Designing a minibinder against an ACT domain-containing protein

The target was an ACT domain-containing protein from Phenylobacterium sp.

Target sequence: MTGPAAGAARRCFLIDASTESDALLRVLTPFAVQGVDLLEVTLVRTEGGICVRVETEGLDARRAETLTRRLEGLPVVIRVGLGWRAAAQAAA

Starting binder sequence: MSKEELLREVMKQAKEFLKRKRAEGDPYFDDEIGEVKRAIKTLRKYVEGDDAENFNFEEFLNN

Co-folded model of the target and the binder:
């Protein structure tokens, strides 16, 4: 039995991709292959393509780095930003 | 874009992607099918929840 909160990590990916006809499919596929739960997917069309924001759950830092590398390796992907929603600093 | 619109767009892209790969004679076509199937299942879970009905991927792929 490992520590209690291991599967609760939340990550936000900001993915800029080209205007290819399969860009959204290609951007989302690595998340599915890695078995990542999707909390939120937002698509914004930009002048140069699309920007996809993906919020995930249960993805630790190592898996997040692996996923980022896979996304950056896709021909349709221009840039990947790995953001965070920091838990509010609430009183303990 | 709503969750339903996202799913429709991904399924449209998936069909077009696989039709193109088939027409190109891509030697990795079977691997591409597998990954697309996973992507659709994952997005359907996101859009429809854990109770998503079984999806007839073979019918989808062939139409």
């Amino acid at each position: 039995m490992t520590g209690p909160a291991a599967g609760a990590a939340r990550r936000c990916f900001l993915i800029d991709a080209s205007t290819e006809s399969d860009a959204l499919l290609r951007v989302l596929t690595p998340f599915a292959v890695q078995g990542v739960d999707l909390l939120e997917v937002t698509l914004v069309r930009t002048e140069g393509g699309i920007c996809v924001r993906v919020e995930t759950e249960g993805l630790d830092a190592r898996r997040a780095e692996t996923l980022t590398r896979r996304l950056e390796g896709l021909p349709v992907v221009i840039r990947v930003g790995l953001g965070w929603r920091a838990a509010a600093q609430a009183a303990a | 874009m709503s969750k339903e619109e996202l799913l429709r767009e991904v399924m449209k892209q998936a069909k077009e992607f696989l039709k193109r790969k088939r027409a190109e004679g891509d030697p990795y076509f079977d691997d591409e099918i597998g990954e697309v199937k996973r992507a659709i299942k994952t997005l359907r879970k996101y859009v429809e929840g854990d109770d998503a009905e079984n999806f007839n991927f073979e019918e989808f792929l062939n139409n």

Every structure and outcome here was computed, and none was confirmed by experiment.

1. The first variant changed the binder's alanine 14 to lysine and tyrosine 46 to isoleucine. Ala14, in the first helix, touched target Leu25. Tyr46, in the second, lay along target Leu38 through Val41 and hydrogen-bonded to the Val41 backbone. This variant was thought to leave the binder far less able to bind the target. No reliable bound arrangement emerged. A charge beside a leucine and the loss of the tyrosine were both plausible causes.

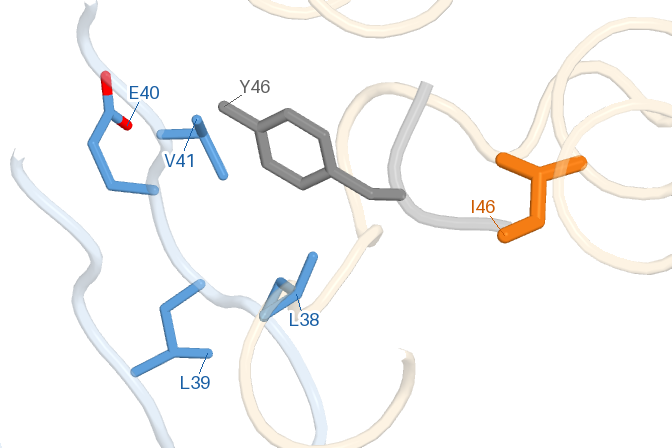
Tyrosine 46 to isoleucine, overlaid on the parent's pose beside target Leu38 through Val41, with the old side chain gray, the new one orange and target residues blue. Only one of the repeated predictions is pictured each time, with dashes for its possible hydrogen bonds; a bond that most other predictions lack is treated as absent in the text.

2. Next came glutamine 13 to tyrosine and alanine 39 to asparagine. Gln13 touched target Ser21, Asp22 and Leu24 and hydrogen-bonded to the backbone of Leu24 and Leu25, while Ala39, in the second helix, met target Thr29. Carrying these swaps, the binder was predicted to bind far worse than the parent sequence. It could not be placed with confidence. Tyrosine probably could not reproduce the amide's bonds, and asparagine may have been too polar for its surroundings.

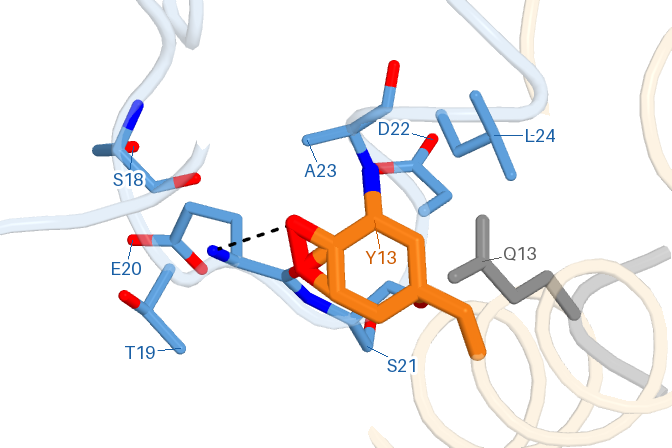
Glutamine 13 to tyrosine, with target Ser18 through Leu24.

3. This variant changed phenylalanine 17 to aspartate and leucine 43 to lysine. Phe17 rested against target Asp22, Leu25 and Arg26, and the binder's Leu43 against target Leu28. In the model, the pair appeared to leave the binder much worse at binding. There was no dependable complex to inspect, but both swaps put charges where hydrophobic side chains had covered target leucines, which was probably costly.

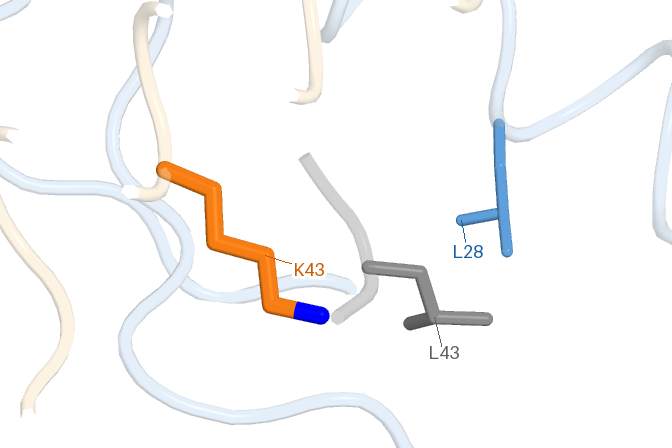
Leucine 43 to lysine, overlaid on the parent's pose beside target Leu28.

4. In the second helix, threonine 42 went to methionine and tyrosine 46 to lysine. Thr42 touched target Ala32 and Leu38, next to the strand that Tyr46 covered. The variant was expected to be less able to bind the target. Met42 additionally reached target Phe31, but Lys46 touched only target Leu39 and made no backbone hydrogen bond. The salt bridge from binder Lys45 to target Asp37 also disappeared. Losses around the strand seemed to outweigh the methionine's reach.

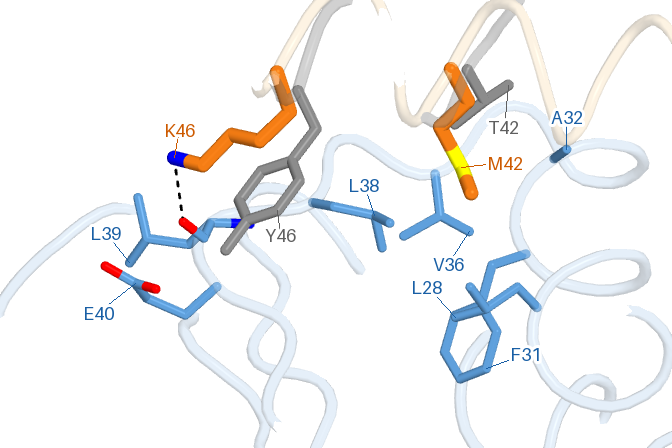
Tyrosine 46 to lysine and threonine 42 to methionine, with target residues including Phe31, Ala32, Leu38 and Leu39.

5. The next swaps were glutamate 9 to aspartate and lysine 45 to glycine. Glu9 leaned on target Leu24, and Lys45 paired with target Asp37. With both, the binder was computed to bind far worse than the parent sequence. Neither new residue held a lasting contact, binder Gln13 lost its hold on target Leu24, and binder Phe17 left target Asp22. Besides removing a salt bridge, glycine may have loosened the second helix.

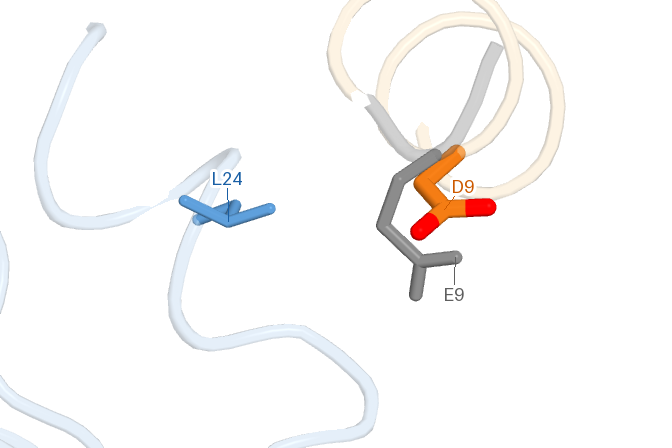
Glutamate 9 to aspartate, with target Leu24.

6. Here methionine 1 went to phenylalanine and phenylalanine 17 to arginine. Met1, at the chain's tip, touched target Leu43, and Phe17 lay on target Asp22, Leu25 and Arg26. In the model, these swaps left the binder about as good at binding as before, and they were not kept. Phe1 retained its contact. Arg17 still covered target Leu25 and formed a salt bridge with Asp22, a gain perhaps offset by the like charge of target Arg26 nearby.

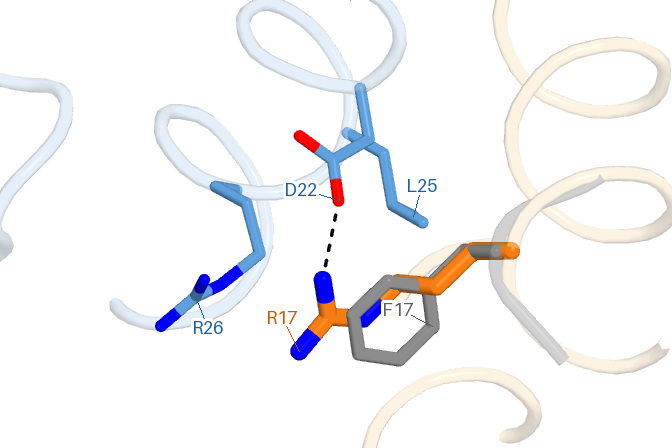
Phenylalanine 17 to arginine, with target Asp22, Leu25 and Arg26.

7. Then came glutamate 32 to tyrosine and alanine 39 to valine, both in the second helix. Glu32 had no regular partner on the target, and Ala39 touched only target Thr29. This variant was predicted to leave the binder better able to bind, and it became the parent sequence. Val39 reached target Leu25 and Ala32 as well as Thr29, while Tyr32 made no lasting contact. Valine probably filled spare hydrophobic space, although the swaps were not tested separately.

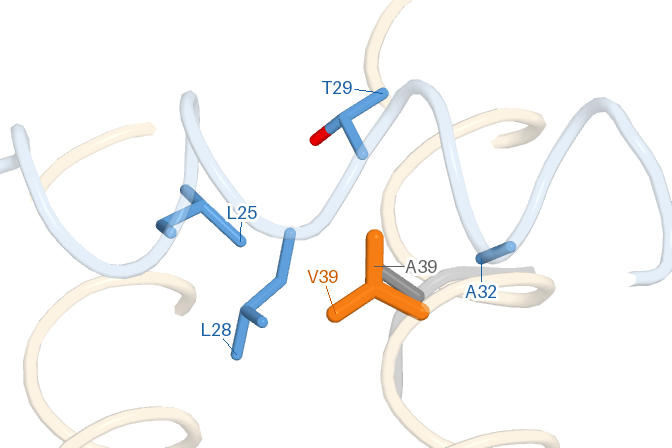
Alanine 39 to valine, with target Leu25, Leu28, Thr29 and Ala32.

8. This variant took glutamate 9 to arginine and arginine 38 to tyrosine. Glu9 touched target Leu24, while Arg38 lay on target Ala32 and Val33 and bonded to the latter's backbone. Carrying both swaps, the binder was expected to bind much like the parent sequence, which stayed. Arg9 left target Leu24 and sat near the like-charged target Arg45. Tyr38 kept the packing without the hydrogen bond, suggesting that this bond was dispensable.

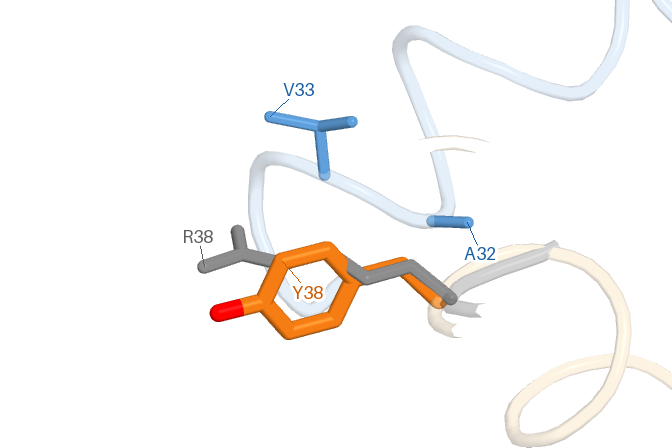
Arginine 38 to tyrosine, with target Ala32 and Val33.

9. Next, alanine 14 went to leucine and valine 39 to phenylalanine. Both old residues touched target Leu25, and Val39 also met target Thr29 and Ala32. In the model, the binder appeared far worse at binding the target. No trustworthy placement was found. Larger side chains converging on the same target leucine may have held the helices away from the surface.

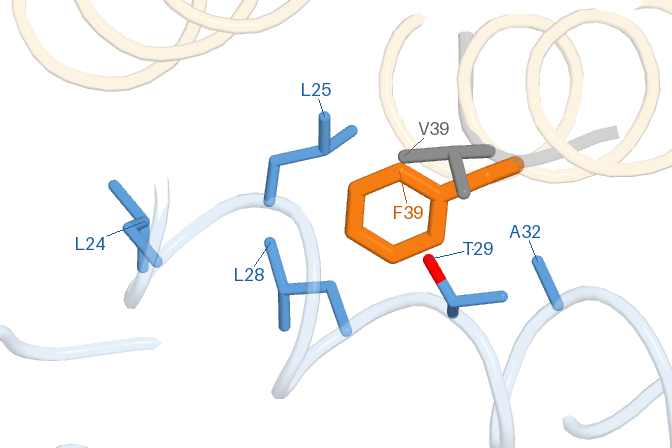
Valine 39 to phenylalanine, overlaid on the parent's pose with target Leu24, Leu25, Leu28, Thr29 and Ala32.

10. In the first helix, leucine 6 went to tyrosine and arginine 20 to glutamine. Leu6 touched target Leu24 and Val41, and Arg20 formed a salt bridge with target Asp22 near target Arg26. The variant was thought to be less able to bind. Tyr6 lay along target Val41 through Leu43 and bonded to the Leu43 backbone, but binder Met1 lost its contact there. Gln20 held nothing, and binder Gln13 lost a bond to the backbone of target Ser21. The bulky ring may have shifted the helix.

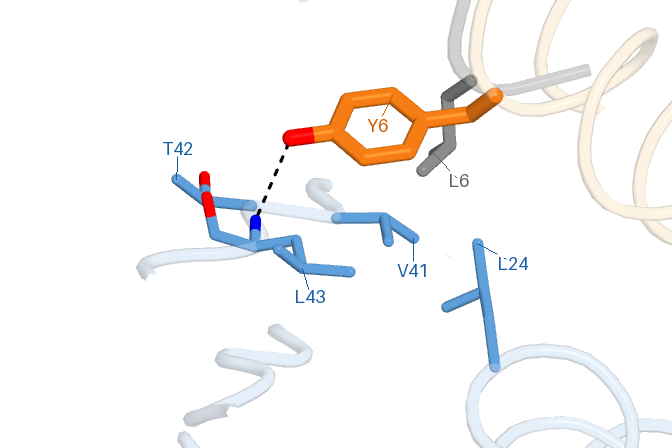
Leucine 6 to tyrosine, with target Leu24, Val41, Thr42 and Leu43.

11. The following pair was leucine 43 to methionine and aspartate 50 to proline. The binder's Leu43 touched target Leu28, while Asp50 sat in a loop without a steady target partner. With these swaps, the binder was predicted to bind better than the parent sequence, and both were carried forward. Met43 still met target Leu28 and Pro50 made no lasting contact, so the contacts offered no clear explanation. Flexible methionine may have fitted better, or proline may have stiffened the loop.

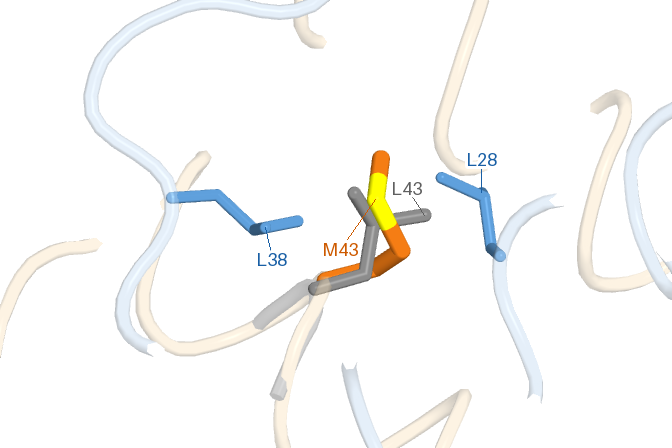
Leucine 43 to methionine, with target Leu28 and Leu38.

12. This variant changed tyrosine 28 to leucine, in a loop, and glycine 34 to arginine, in the second helix. Neither old residue consistently touched the target. In the model, the binder appeared no better or worse at binding, and the parent sequence stood. The new side chains also stayed out of the interface, which probably explained the tolerance. Binder Ala14 slipped off target Leu25 without evident cost.

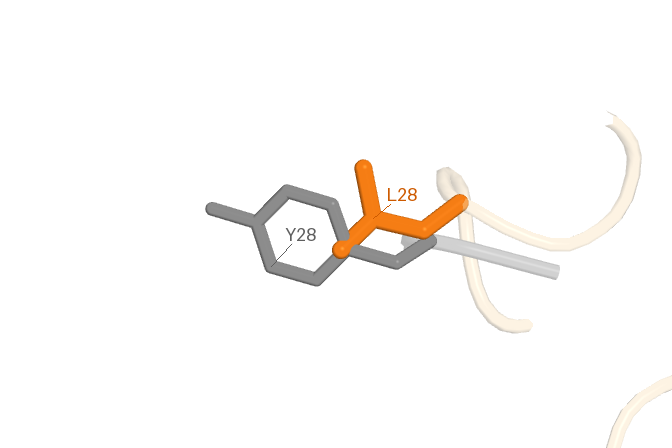
Tyrosine 28 to leucine, with no target residue near enough to be drawn.

13. Then alanine 14 went to leucine and glutamate 16 to asparagine. Ala14 faced target Leu25, and Glu16 had no regular partner. The variant was predicted to leave the binder far less able to bind. Leu14 still touched target Leu25 and Asn16 stayed free, but binder Glu9 lost target Leu24, and binder Gln13 lost its packing and hydrogen bond with target Ser21. Extra bulk at position 14 probably pushed the first helix out of place, consistent with the earlier enlargements there.

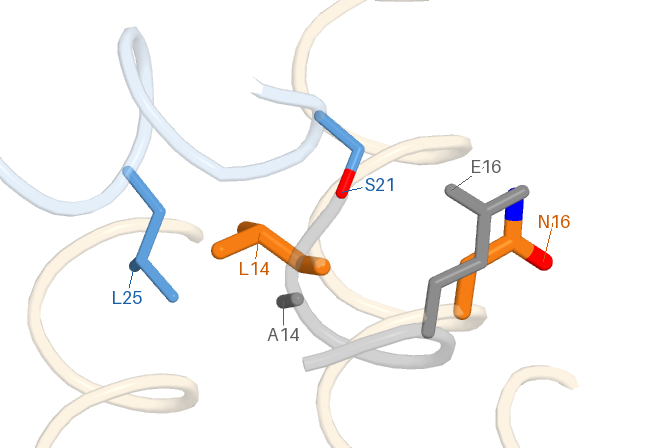
Alanine 14 to leucine and glutamate 16 to asparagine, with target Ser21 and Leu25.

14. Next were arginine 20 to asparagine and tyrosine 46 to methionine. Arg20 paired with target Asp22, and Tyr46 covered target Leu38 through Val41. Carrying these swaps, the binder was computed to bind worse than the parent sequence. Asn20 lost the salt bridge, and Met46 covered the same stretch without the hydrogen bond to target Val41. Hydrophobic coverage alone seemed not to replace tyrosine, though the missing salt bridge could have contributed.

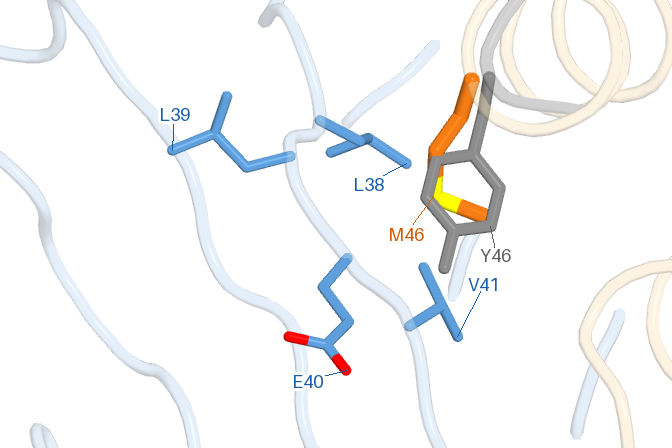
Tyrosine 46 to methionine, with target Leu38, Leu39, Glu40 and Val41.

15. Here leucine 6 went to asparagine and glutamate 16 to arginine. Leu6 now rested on target Val41 and Leu43, while Glu16 remained unpaired. In the model, the swaps appeared to leave the binder worse at binding. Asn6 bonded to the backbone of target Val41 but gave up the packing, and Arg16 touched target Ser21 and bonded to its backbone. The new hydrogen bonds apparently did not repay the loss of hydrophobic contact.

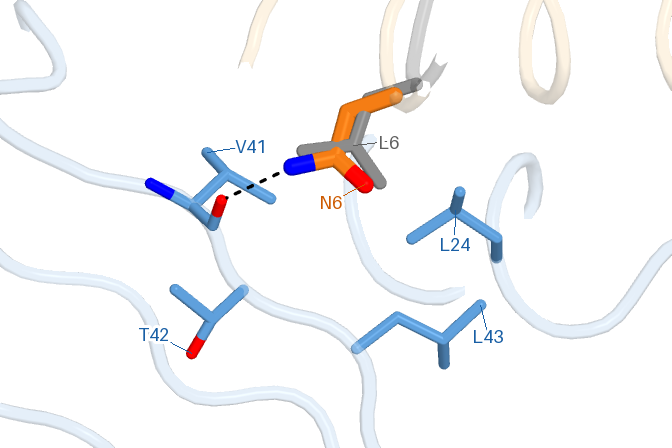
Leucine 6 to asparagine, with target Leu24, Val41, Thr42 and Leu43.

16. Another variant changed leucine 6 to isoleucine and arginine 20 to lysine. Leu6 touched target Val41 and Leu43, and Arg20 bridged to target Asp22. It was thought to leave the binder about as able to bind, and was not adopted. Ile6 lay against target Val41 through Leu43, whereas Lys20 made no lasting contact. This suggested that an aliphatic side chain at position 6 mattered more than the salt bridge at position 20.

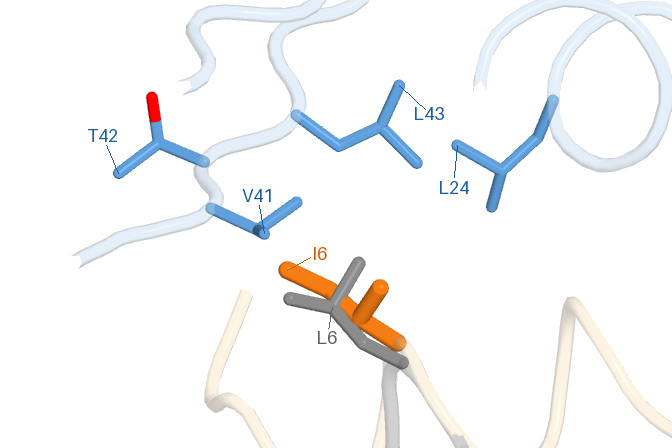
Leucine 6 to isoleucine, with target Leu24, Val41, Thr42 and Leu43.

17. Then came glutamate 16 to alanine and arginine 38 to lysine. Glu16 had no steady contact, and Arg38 lay over target Ala32 and Val33, bonding to the Val33 backbone. With this pair, the binder was expected to bind like the parent sequence, which was retained. Ala16 stayed free, and Lys38 kept the packing but not the bond. As with tyrosine there, covering the target helix seemed sufficient.

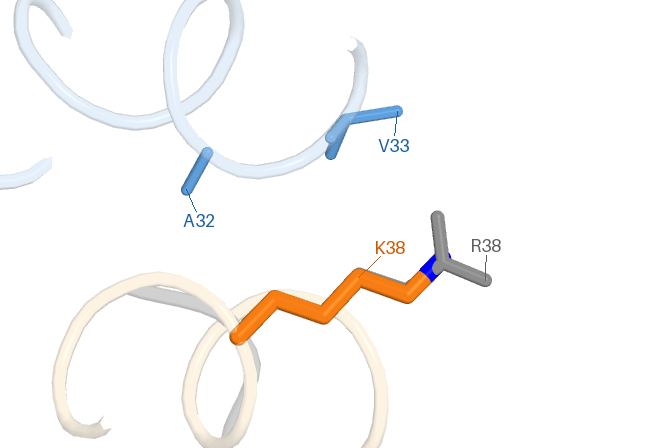
Arginine 38 to lysine, with target Ala32 and Val33.

18. In the second helix, glutamate 35 went to tyrosine and valine 39 to isoleucine. Glu35 touched target Thr29 and Val33, and Val39 now sat among target Leu25, Leu28, Thr29 and Ala32. In the model, the binder appeared worse at binding the target. Tyr35 kept only target Val33, Ile39 lost target Leu28, and binder Gln13, Phe17 and Arg38 each shed some packing. Either larger side chain may have disturbed the fit, despite a new salt bridge from binder Glu9 to target Arg45.

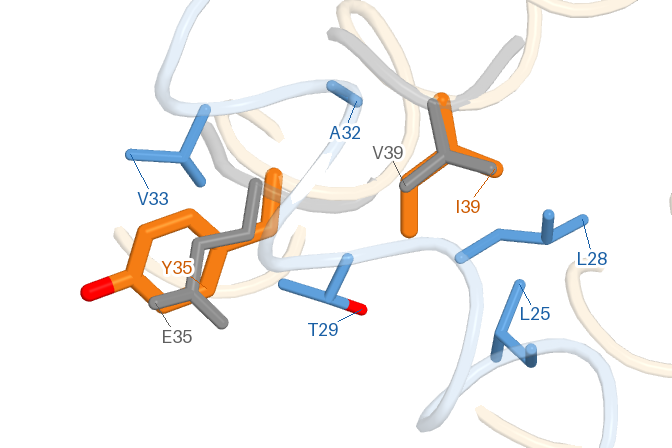
Valine 39 to isoleucine and glutamate 35 to tyrosine, with target Leu25, Leu28, Thr29, Ala32 and Val33.

19. This variant changed glutamine 13 to valine and valine 39 to methionine. Gln13 bonded to the backbone of target Ser21, Leu24 and Leu25, and Val39 nestled against target Leu25, Leu28, Thr29 and Ala32. The swaps were predicted to leave the binder far less able to bind. Val13 touched only target Asp22, with none of those bonds. Met39 kept valine's partners, but binder Ala14, Phe17 and Arg38 lost contacts. The missing amide was a likely cause, perhaps compounded by methionine's bulk.

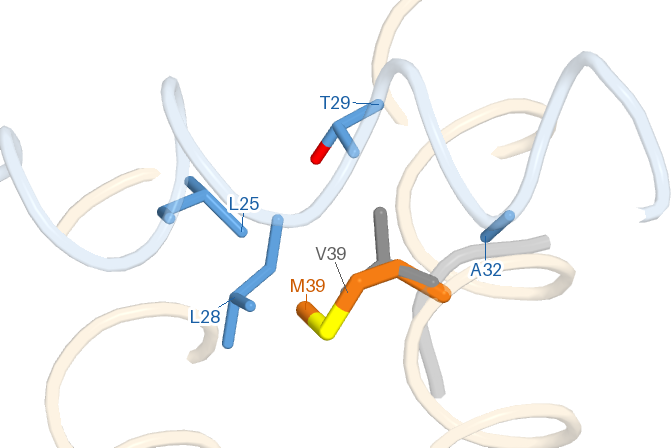
Valine 39 to methionine, with target Leu25, Leu28, Thr29 and Ala32.

The best design was variant 11, which carried glutamate 32 to tyrosine, alanine 39 to valine, leucine 43 to methionine and aspartate 50 to proline. It was predicted to bind far better than the starting binder, with a confidently modelled interface.

Final binder sequence: MSKEELLREVMKQAKEFLKRKRAEGDPYFDDYIGEVKRVIKTMRKYVEGPDAENFNFEEFLNN

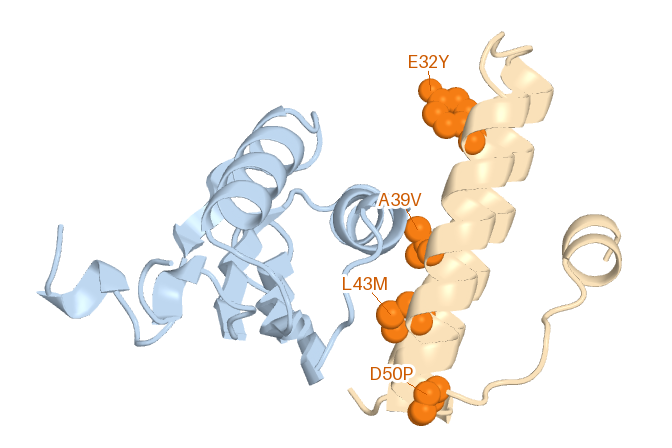
The whole final complex, with the target pale blue, the binder pale orange and the side chains that differ from the start as orange spheres.

Because swaps always came in pairs, each position's preference remained an inference. The predictions favored a binder that gripped the target's backbone with Gln13, at target Ser21, Leu24 and Leu25, and with Tyr46, at target Val41. Around these anchors they favored hydrophobic side chains of closely matched size: a small alanine at position 14 against target Leu25, valine at 39 among target Leu25, Leu28, Thr29 and Ala32, methionine or leucine at 43 on target Leu28, and leucine or isoleucine at 6 on target Val41 and Leu43. Binder Lys45, paired with target Asp37, also seemed worth keeping.

There was more freedom at binder position 17, which accepted phenylalanine or arginine, at 20, which accepted arginine or lysine, and at 38, which accepted arginine, lysine or tyrosine. The predictions disfavored variants that replaced either anchor, enlarged position 14, went polar or larger than valine at 39, put asparagine or tyrosine at 6, or introduced aspartate at 17, lysine at 43 or glycine at 45. Added hydrogen bonds and salt bridges did not appear to make up for disturbed packing.